# Antibody Fv substitutions against a DUF2789 domain-containing protein

Target, a DUF2789 domain-containing protein from Pseudomonadota: MEMMSEQKLTVEQAYRAMFYFLEHEYELTKSDELGGMLGSLSWQIWEGGHGPADPAAWQDWQDAVQKALTTNENAAPPDKQ

Starting Fv, with VH and VL each numbered sequentially: VH: QVQLVQSGAEVKKPGASVKVSCKASGYTFLFYYIHWVRQAPGQGLEYMGWILPYEGKTNYAQKFQGRVTMTRDTSISTVYMEVRRLRSDDTAVYYCATDYQDLGVWGQGTLVTVSS VL: DIVMTQSPSSLSASVGDRVTITCRASQNINNYLHWYQHEPGKAPKLLIYAASSLAGGVTSRFSGSGSGTDFTLTISTLQPEDFATYYCLQDYNYPLTFGGGTKVDIK

Here is the predicted structure of the unmutated complex.
């Protein structure tokens, strides 16, 4: 078995999932710190594409994804298909 | 049930101002851009600009810069769009739309008629 | 501003017809092209996003294709509820810009 449903997300879909997760936490807590963070992370139209209101956040996100991929080296070996 | 509900139709004279409201419900209002689009009679859809409710930050299309002001009241999940110094060619149906669900949710539209 | 050239501006068709509407962008917009259906007195309804993805709750009679500058909306088998005006929209850059619209009328 695998605990995961073998569902995969693109990097952008993972960003949306992260945003929705933090949004839910904001609704529960009304944290000013989360509010500020969500404001800077809001997805908008850039010149030539889409991304966070703070453009630096997109690079930070990609760095985090790379970090997760690196630390996921112990993931289940049977990722062959 | 994500919904945007706009204020009712208005009739104005040239030179006056109009302020249209757009009330959001069913999602977290603060963190999704609200866009404004209009359609004059016999014309296509024309983009006006956006507001992000969290900080009230705005961006206006060049044609509307200086005549349009967008604001919000976060306590009632409502944005406002005001057009000043109205002209007859500002007669249009005005729509708000939210970035929540990728611009899939629009208000019902507000007819603003400018006539002498 | 990115100019969206939509054609035809109007067409007459019968229930059951296949309808094809095109949209051409004045520059590469990748797949940042969306299709809306609009009936007078109602809000625009999203049909297709990202050039080819079907919006939630939209019948599979609608499909979209293309990328870059040339895009197509197809209605495979026209139904009575499909008589409306259709718009393409680019959100590659601000300002957002729409095609001029295609009115689909009963023949």
């Amino acid at each position: 078995m695998e605990m995961m449903s073998e569902q995969k997300l693109t990097v952008e879909q993972a960003y949306r999932a992260m945003f929705y997760f933090l949004e839910h936490e904001y609704e529960l807590t009304k944290s000013d710190e989360l509010g500020g963070m969500l404001g800077s992370l809001s997805w908008q139209i850039w010149e030539g594409g889409h991304g966070p209101a703070d453009p630096a956040a997109w690079q930070d996100w990609q760095d985090a994804v790379q970090k997760a991929l690196t630390t996921n080296e112990n993931a289940a070996p049977p990722d062959k298909q | 049930q994500v919904q945007l509900v706009q204020s009712g139709a208005e009739v104005k004279k040239p030179g006056a101002s109009v302020k249209v409201s757009c009330k959001a419900s069913g999602y977290t209002f603060l963190f999704y851009y609200i866009h404004w689009v209009r359609q004059a009679p016999g014309q296509g859809l024309e983009y006006m600009g956006w507001i992000l409710p969290y900080e009230g930050k705005t961006n206006y299309a060049q044609k509307f810069q200086g005549r349009v002001t967008m604001t919000r009241d976060t306590s009632i999940s409502t944005v406002y769009m005001e057009v000043r110094r109205l002209r007859s060619d500002d007669t249009a149906v005005y729509y708000c739309a939210t970035d929540y669900q990728d611009l899939g949710v629009w208000g019902q539209g507000t007819l603003v008629t400018v006539s002498s | 501003d990115i100019v969206m050239t939509q054609s035809p501006s109007s067409l007459s068709a019968s229930v059951g017809d296949r309808v094809t509407i095109t949209c051409r962008a004045s520059q590469n917009i990748n797949n940042y092209l969306h299709w809306y259906q609009h009936e007078p007195g109602k809000a625009p309804k999203l049909l297709i996003y990202a050039a080819s993805s079907l919006a939630g709750g939209v019948t599979s009679r609608f499909s979209g294709s293309g990328s870059g500058t040339d895009f197509t909306l197809t209605i495979s088998t026209l139904q009575p509820e499909d008589f409306a005006t259709y718009y393409c929209l680019q959100d590659y850059n601000y300002p957002l810009t729409f095609g001029g619209g295609t009115k689909v009328d009963i023949k």

All structures and binding effects were predicted from computed interfaces, and none was measured.

## Trial 1: VL p.Asn93Leu

VL p.Asn93Leu, in CDR-L3, gave a predicted loss. The asparagine had rested against target Glu47 and hydrogen-bonded to the backbone of target Gly48. Leucine is similar in size but has no polar group to offer that backbone, which may explain the result. The variant could not be placed reliably on the target, and the starting design remained the parent sequence.

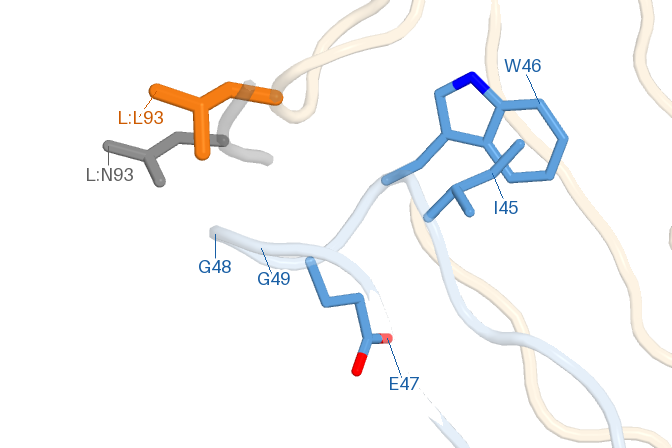
VL p.Asn93Leu, with the old side chain in gray, the new one in orange and target Ile45 through Gly49 in blue. The close-ups each come from a single predicted structure, whose polar contacts are dashed; a bond that most other predictions lack is treated as absent in the text.

## Trial 2: VL p.Tyr94Trp

Predicted affinity decreased with VL p.Tyr94Trp, and the substitution was dropped. In the parent sequence, this CDR-L3 tyrosine lay against target Ile45. Tryptophan kept the position aromatic, but its fused rings may have needed more room than the site allowed. Crowding was only an inference, since no dependable binding geometry emerged.

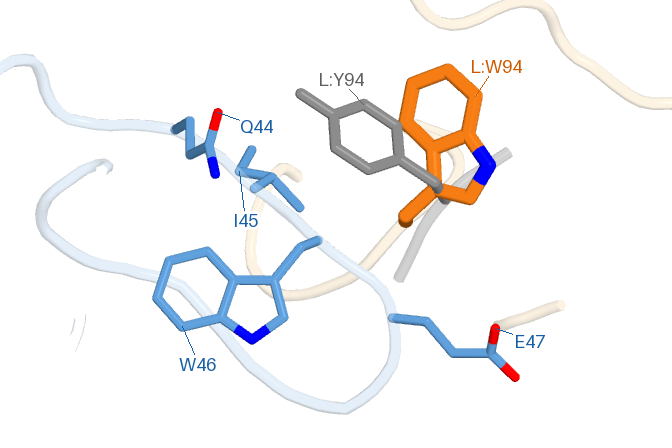
VL p.Tyr94Trp beside target Gln44, Ile45, Trp46 and Glu47.

## Trial 3: VL p.Leu96Phe

VL p.Leu96Phe was predicted to be harmful. The leucine, also in CDR-L3, had made an aliphatic contact with target Ile45. A larger, flat phenyl ring may have fitted less well against that branched side chain, despite being hydrophobic too. The new contacts were uncertain, and leucine was retained.

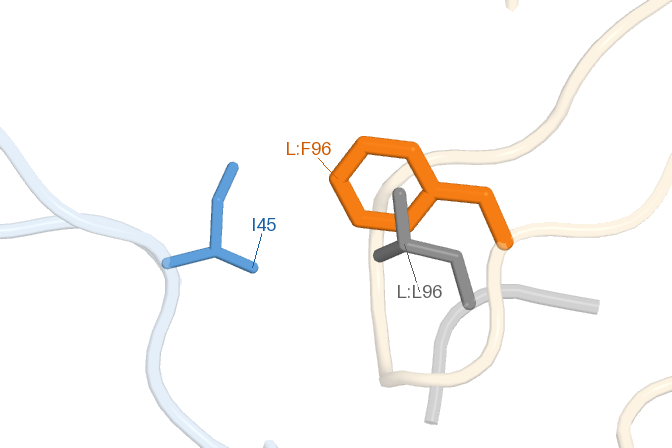
VL p.Leu96Phe next to target Ile45.

## Trial 4: VH p.Asp99Ser

The CDR-H3 substitution VH p.Asp99Ser produced a predicted loss and was not kept. The aspartate had only grazed target Trp43, and the serine variant had no trustworthy bound arrangement, so the contacts did not explain the result. A role for the carboxylate in shaping the loop was possible but untested.

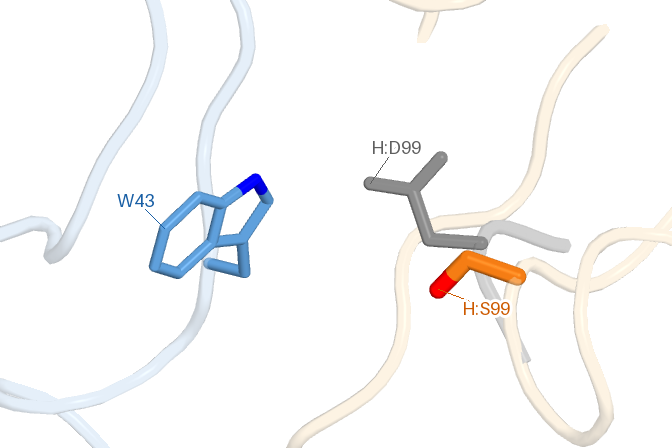
VH p.Asp99Ser with target Trp43.

## Trial 5: VL p.Asn93Tyr

With VL p.Asn93Tyr, predicted affinity decreased. The substitution removed the compact amide that had touched target Glu47 and bonded to the backbone of target Gly48. Tyrosine can also donate a hydrogen bond, but its hydroxyl sits at the far end of a rigid ring and may have been poorly placed for this target loop. Its actual position was unresolved, and asparagine stayed.

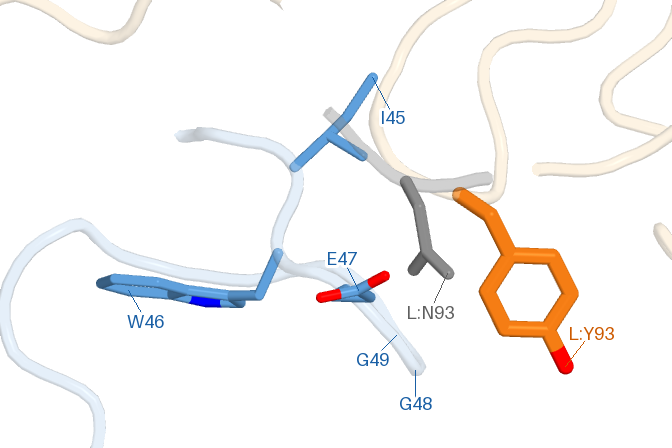
VL p.Asn93Tyr alongside target Ile45 through Gly49.

## Trial 6: VH p.Asp102Asn

VH p.Asp102Asn, in CDR-H3, was predicted to be harmful and was discarded. The aspartate had formed a salt bridge with Arg16, on a target helix, and asparagine preserved its shape while removing its charge. The variant's placement was too uncertain to show whether the loss arose from that missing charge or from a wider disturbance of this parent sequence's interface.

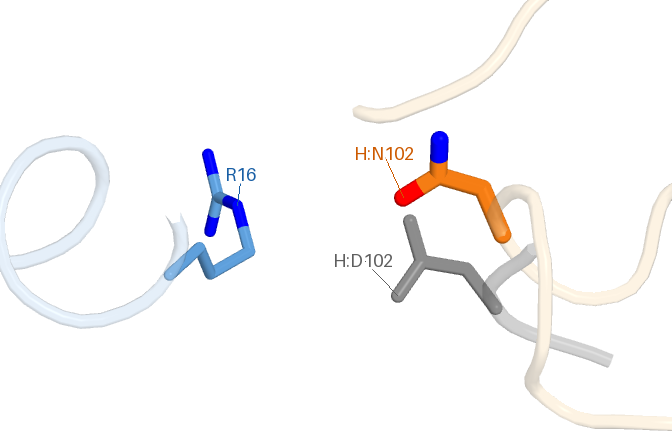
VH p.Asp102Asn near target Arg16.

## Trial 7: VH p.Phe31Trp

A predicted loss followed VH p.Phe31Trp in CDR-H1. The phenylalanine had nestled among target Phe19, Tyr26, Gly35, Leu38 and Gly39, while its backbone hydrogen-bonded to target Ser42. Helical glycines let a ring approach the main chain closely, and the larger indole may have overfilled so snug a site. No reliable complex was available to check this, and the parent sequence stood.

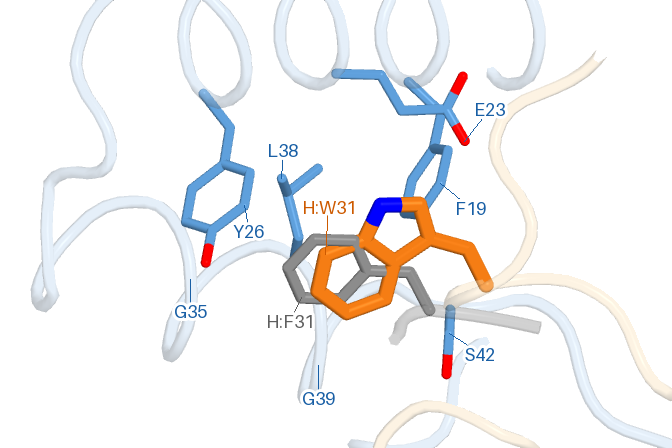
VH p.Phe31Trp among target Phe19, Glu23, Tyr26, Gly35, Leu38, Gly39 and Ser42.

## Trial 8: VH p.Phe31Asn

VH p.Phe31Asn decreased predicted affinity, so phenylalanine was kept. A short polar amide was probably a poor replacement for the ring against target Phe19, Tyr26 and Leu38, because it would cover less nonpolar surface and be costly to remove from water. The modelling did not settle on how this variant would sit.

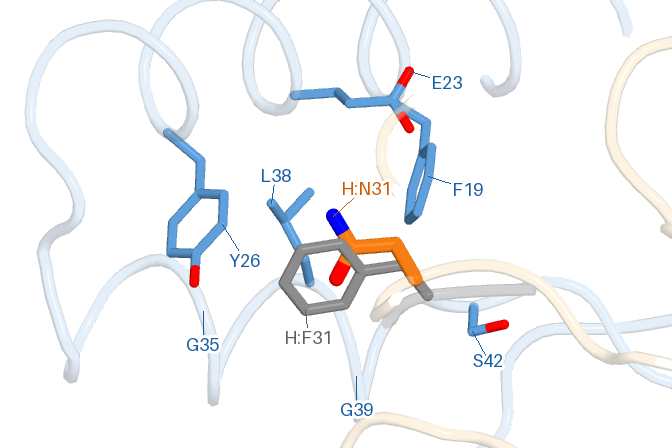
VH p.Phe31Asn with target Phe19, Glu23, Tyr26, Gly35, Leu38, Gly39 and Ser42.

## Trial 9: VH p.Leu52Phe

VH p.Leu52Phe, in CDR-H2, gave a predicted gain and entered the parent sequence. Leucine had scarcely reached target Ser42, whereas phenylalanine packed against it, suggesting that the broader side chain filled unused space. Elsewhere, VH Thr28 lost its hydrogen bond to target Glu23, and VH Tyr32 lost contact with target Phe19. The new packing apparently outweighed those changes.

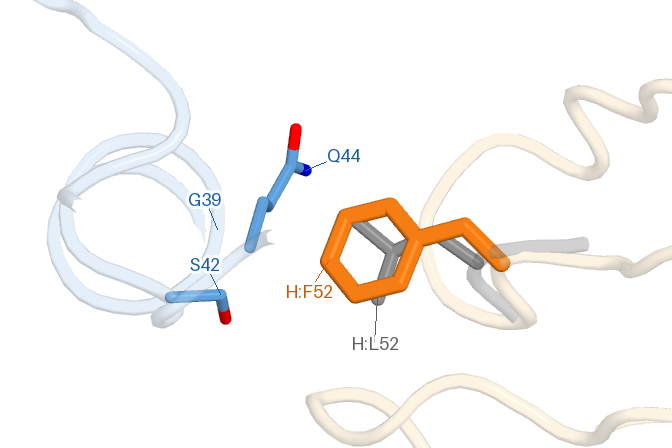
VH p.Leu52Phe beside target Gly39, Ser42 and Gln44.

## Trial 10: VH p.Tyr33Asn

The CDR-H1 substitution VH p.Tyr33Asn brought a large predicted gain and was carried forward. Tyrosine had both leaned on target Gln44 and hydrogen-bonded to it. Asparagine kept a hydrogen bond to that residue with far less bulk.

The surrounding contacts also shifted. VH Thr28 recovered its bond to target Glu23 and now touched target Tyr26, while VH Tyr32 again met target Phe19. In exchange, VH Leu30 left target Tyr26, and VH Tyr54 lost its bond to the backbone of target Gly36. The shorter side chain may have let CDR-H1 settle more favorably against the helical surface.

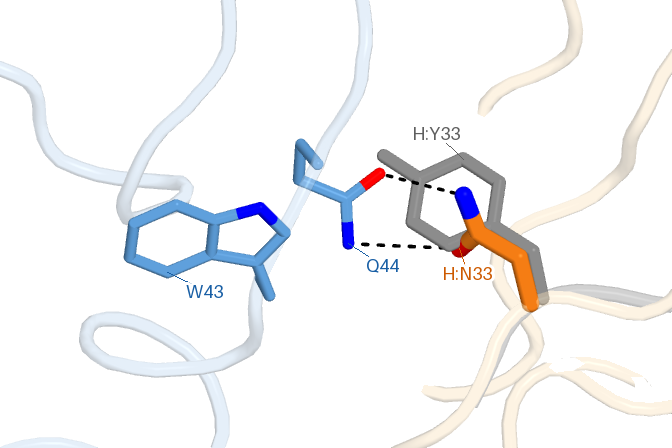
VH p.Tyr33Asn next to target Trp43 and Gln44.

## Trial 11: VH p.Phe31Val

Predicted affinity decreased with VH p.Phe31Val, which was not adopted. Valine preserved the backbone hydrogen bond to target Ser42 and the packing against target Phe19 and Leu38, but it no longer reached target Tyr26, Gly35 or Gly39. A new contact between VH Tyr54 and target Gly36 did not make up the difference. Together with the tryptophan and asparagine results, this suggested that the site favored both the size and the nonpolar character of phenylalanine.

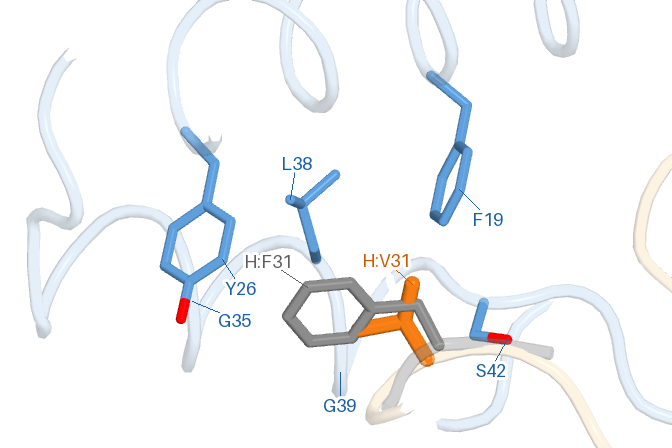
VH p.Phe31Val amid target Phe19, Tyr26, Gly35, Leu38, Gly39 and Ser42.

## Trial 12: VH p.Asp102Tyr

VH p.Asp102Tyr was predicted to be harmless but offered no gain, so the parent sequence stayed as it was. The salt bridge to target Arg16 gave way to a hydrogen bond and packing against the same residue. Aromatic rings often lie well against arginine, and the new interactions may have been a roughly even trade for the charge pair.

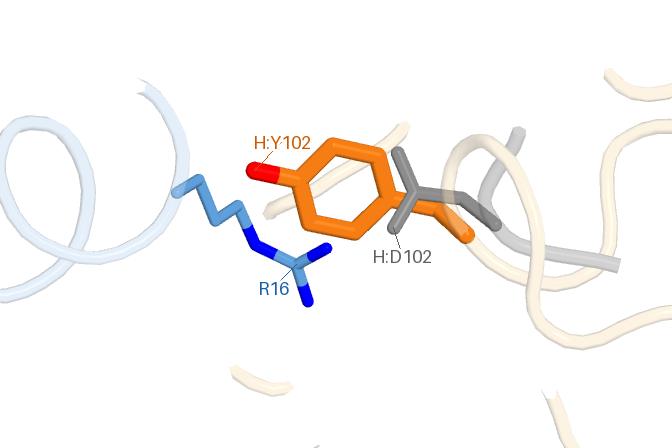
VH p.Asp102Tyr with target Arg16.

## Trial 13: VH p.Asp102Ile

VH p.Asp102Ile left predicted affinity about the same and was not carried forward. Isoleucine only brushed target Arg16, and its side chain could form neither a salt bridge nor a hydrogen bond. The charge pair therefore seemed to add little in this parent sequence. Asparagine had been tried before the VH substitutions at positions 52 and 33, so its loss may have reflected a less tolerant interface.

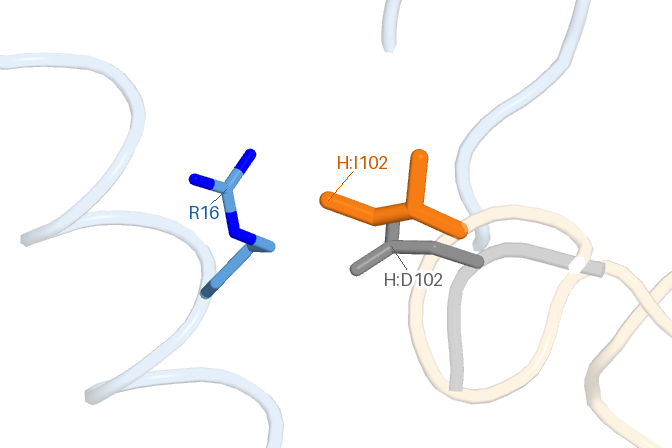
VH p.Asp102Ile beside target Arg16.

## Trial 14: VL p.Tyr94Ser

Predicted affinity increased with VL p.Tyr94Ser, which joined the parent sequence. By this stage, the tyrosine lay against target Ile45 and Trp46 and shared a main-chain hydrogen bond with Trp46. Serine kept all of these contacts, and VH Trp50 gained packing against target Ile45. A small side chain may have let this target strand fit more closely between VH and VL, consistent with the earlier predicted loss from tryptophan here.

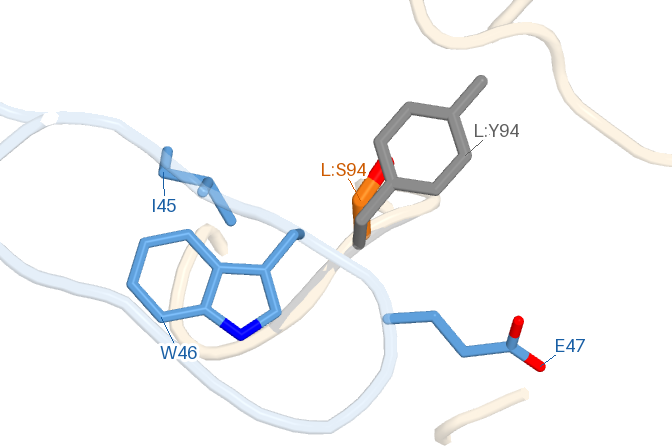
VL p.Tyr94Ser alongside target Ile45, Trp46 and Glu47.

## Trial 15: VL p.Asn93Arg

VL p.Asn93Arg was predicted to be neutral, and asparagine was retained. In the current parent sequence, the asparagine hydrogen-bonded to the backbone of target Gly49. Arginine bonded instead to the backbone of target Glu47 and Gly48. A flexible donor could apparently satisfy this loop where leucine and tyrosine had not, although those were tried on an earlier parent sequence.

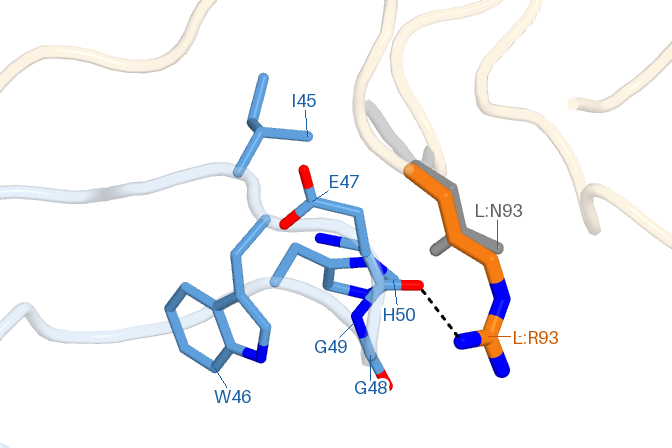
VL p.Asn93Arg near target Ile45 through His50.

## Trial 16: VL p.Tyr32Gly

VL p.Tyr32Gly, in CDR-L1, resulted in a predicted loss and was dropped. The tyrosine had hydrogen-bonded to target Glu12 and His50 and rested against the histidine. Glycine made no persistent contact with the target. Removal of the ring and hydroxyl was the likely cause, though added loop flexibility could also have contributed.

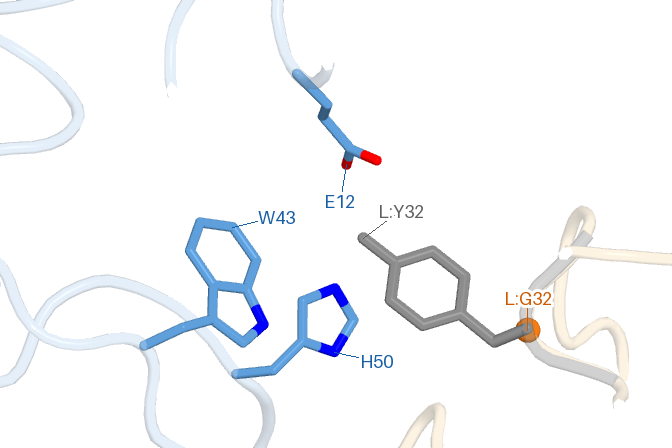
VL p.Tyr32Gly with target Glu12, Trp43 and His50.

## Trial 17: VL p.Ser53Asn

Predicted affinity was essentially unchanged by VL p.Ser53Asn. Neither serine nor asparagine at this CDR-L2 position engaged the target consistently, so exchanging one small polar residue for another probably had little bearing on the interface. Serine stayed in the parent sequence.

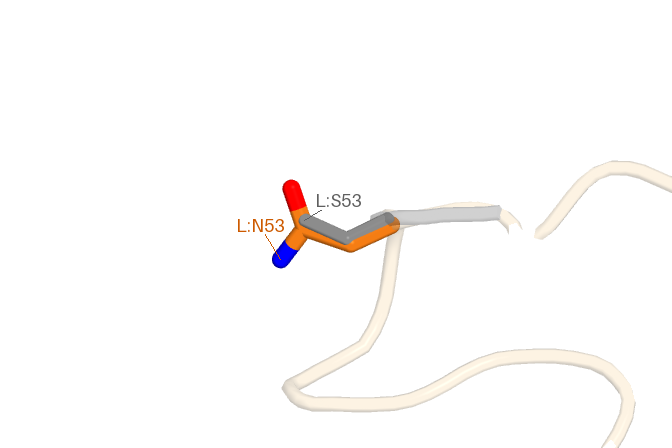
VL p.Ser53Asn, with no target residue close enough to be drawn.

## Trial 18: VL p.Ala55Gln

VL p.Ala55Gln, also in CDR-L2, gave neither a predicted gain nor a loss. Alanine had no lasting contact with the target, and the longer, polar glutamine found no partner there either. The substitution was not kept.

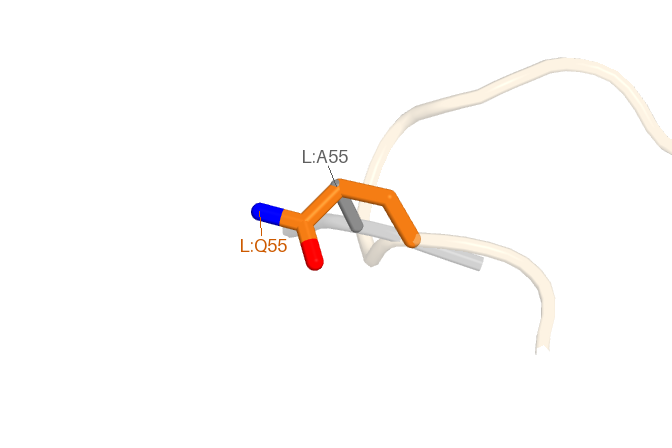
VL p.Ala55Gln, with no target residue near enough to appear.

## Final design and what the predictions favored

The best design combined VH p.Tyr33Asn + p.Leu52Phe with VL p.Tyr94Ser and showed a large predicted gain over the start, with a confidently modelled interface.

Final Fv: VH: QVQLVQSGAEVKKPGASVKVSCKASGYTFLFYNIHWVRQAPGQGLEYMGWIFPYEGKTNYAQKFQGRVTMTRDTSISTVYMEVRRLRSDDTAVYYCATDYQDLGVWGQGTLVTVSS VL: DIVMTQSPSSLSASVGDRVTITCRASQNINNYLHWYQHEPGKAPKLLIYAASSLAGGVTSRFSGSGSGTDFTLTISTLQPEDFATYYCLQDYNSPLTFGGGTKVDIK

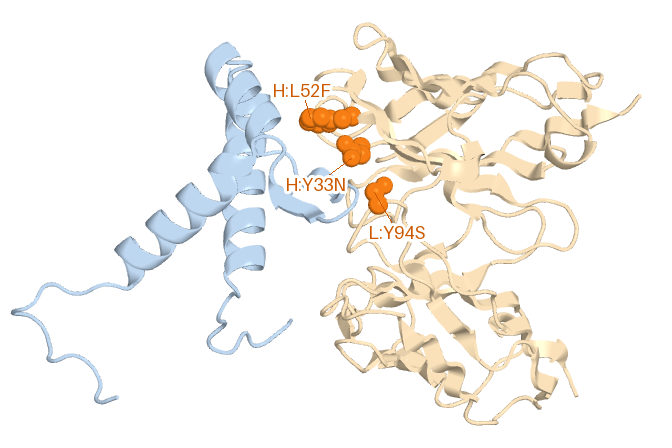
The whole final complex, with the target in pale blue, the binder in pale orange and the side chains that differ from the start as orange spheres.

On the target's helical surface, the predictions favored phenylalanine at VH 31, seated among target Phe19, Tyr26, Gly35, Leu38 and Gly39. Beside it, VH Thr28 and Tyr32 hydrogen-bonded to target Glu23, with the threonine also reaching target Glu27. An aromatic ring was preferred at VH 52, where it finally covered target Gly39, Ser42 and Gln44, and a compact amide was strongly preferred over tyrosine at VH 33, facing target Gln44.

Along the target segment from Ile45 to His50, the predictions favored modest bulk and hydrogen bonds to the backbone. That meant a small residue at VL 94, leucine at VL 96 and a donor such as asparagine or arginine at VL 93. VH Trp50 lay against target Ile45, and tyrosine was favored at VL 32, bridging target Glu12 and His50.

VH 102 accepted aspartate, tyrosine or isoleucine near target Arg16 in the improved interface, and the substitutions at VL 53 and 55 made little difference. The predictions argued against larger, smaller or polar replacements for VH Phe31, bulkier residues at VL 94 or 96, leucine or tyrosine at VL 93, and removal of the VL Tyr32 side chain. Serine at VH 99 and asparagine at VH 102 were also disfavored, though both were tried only in the starting design.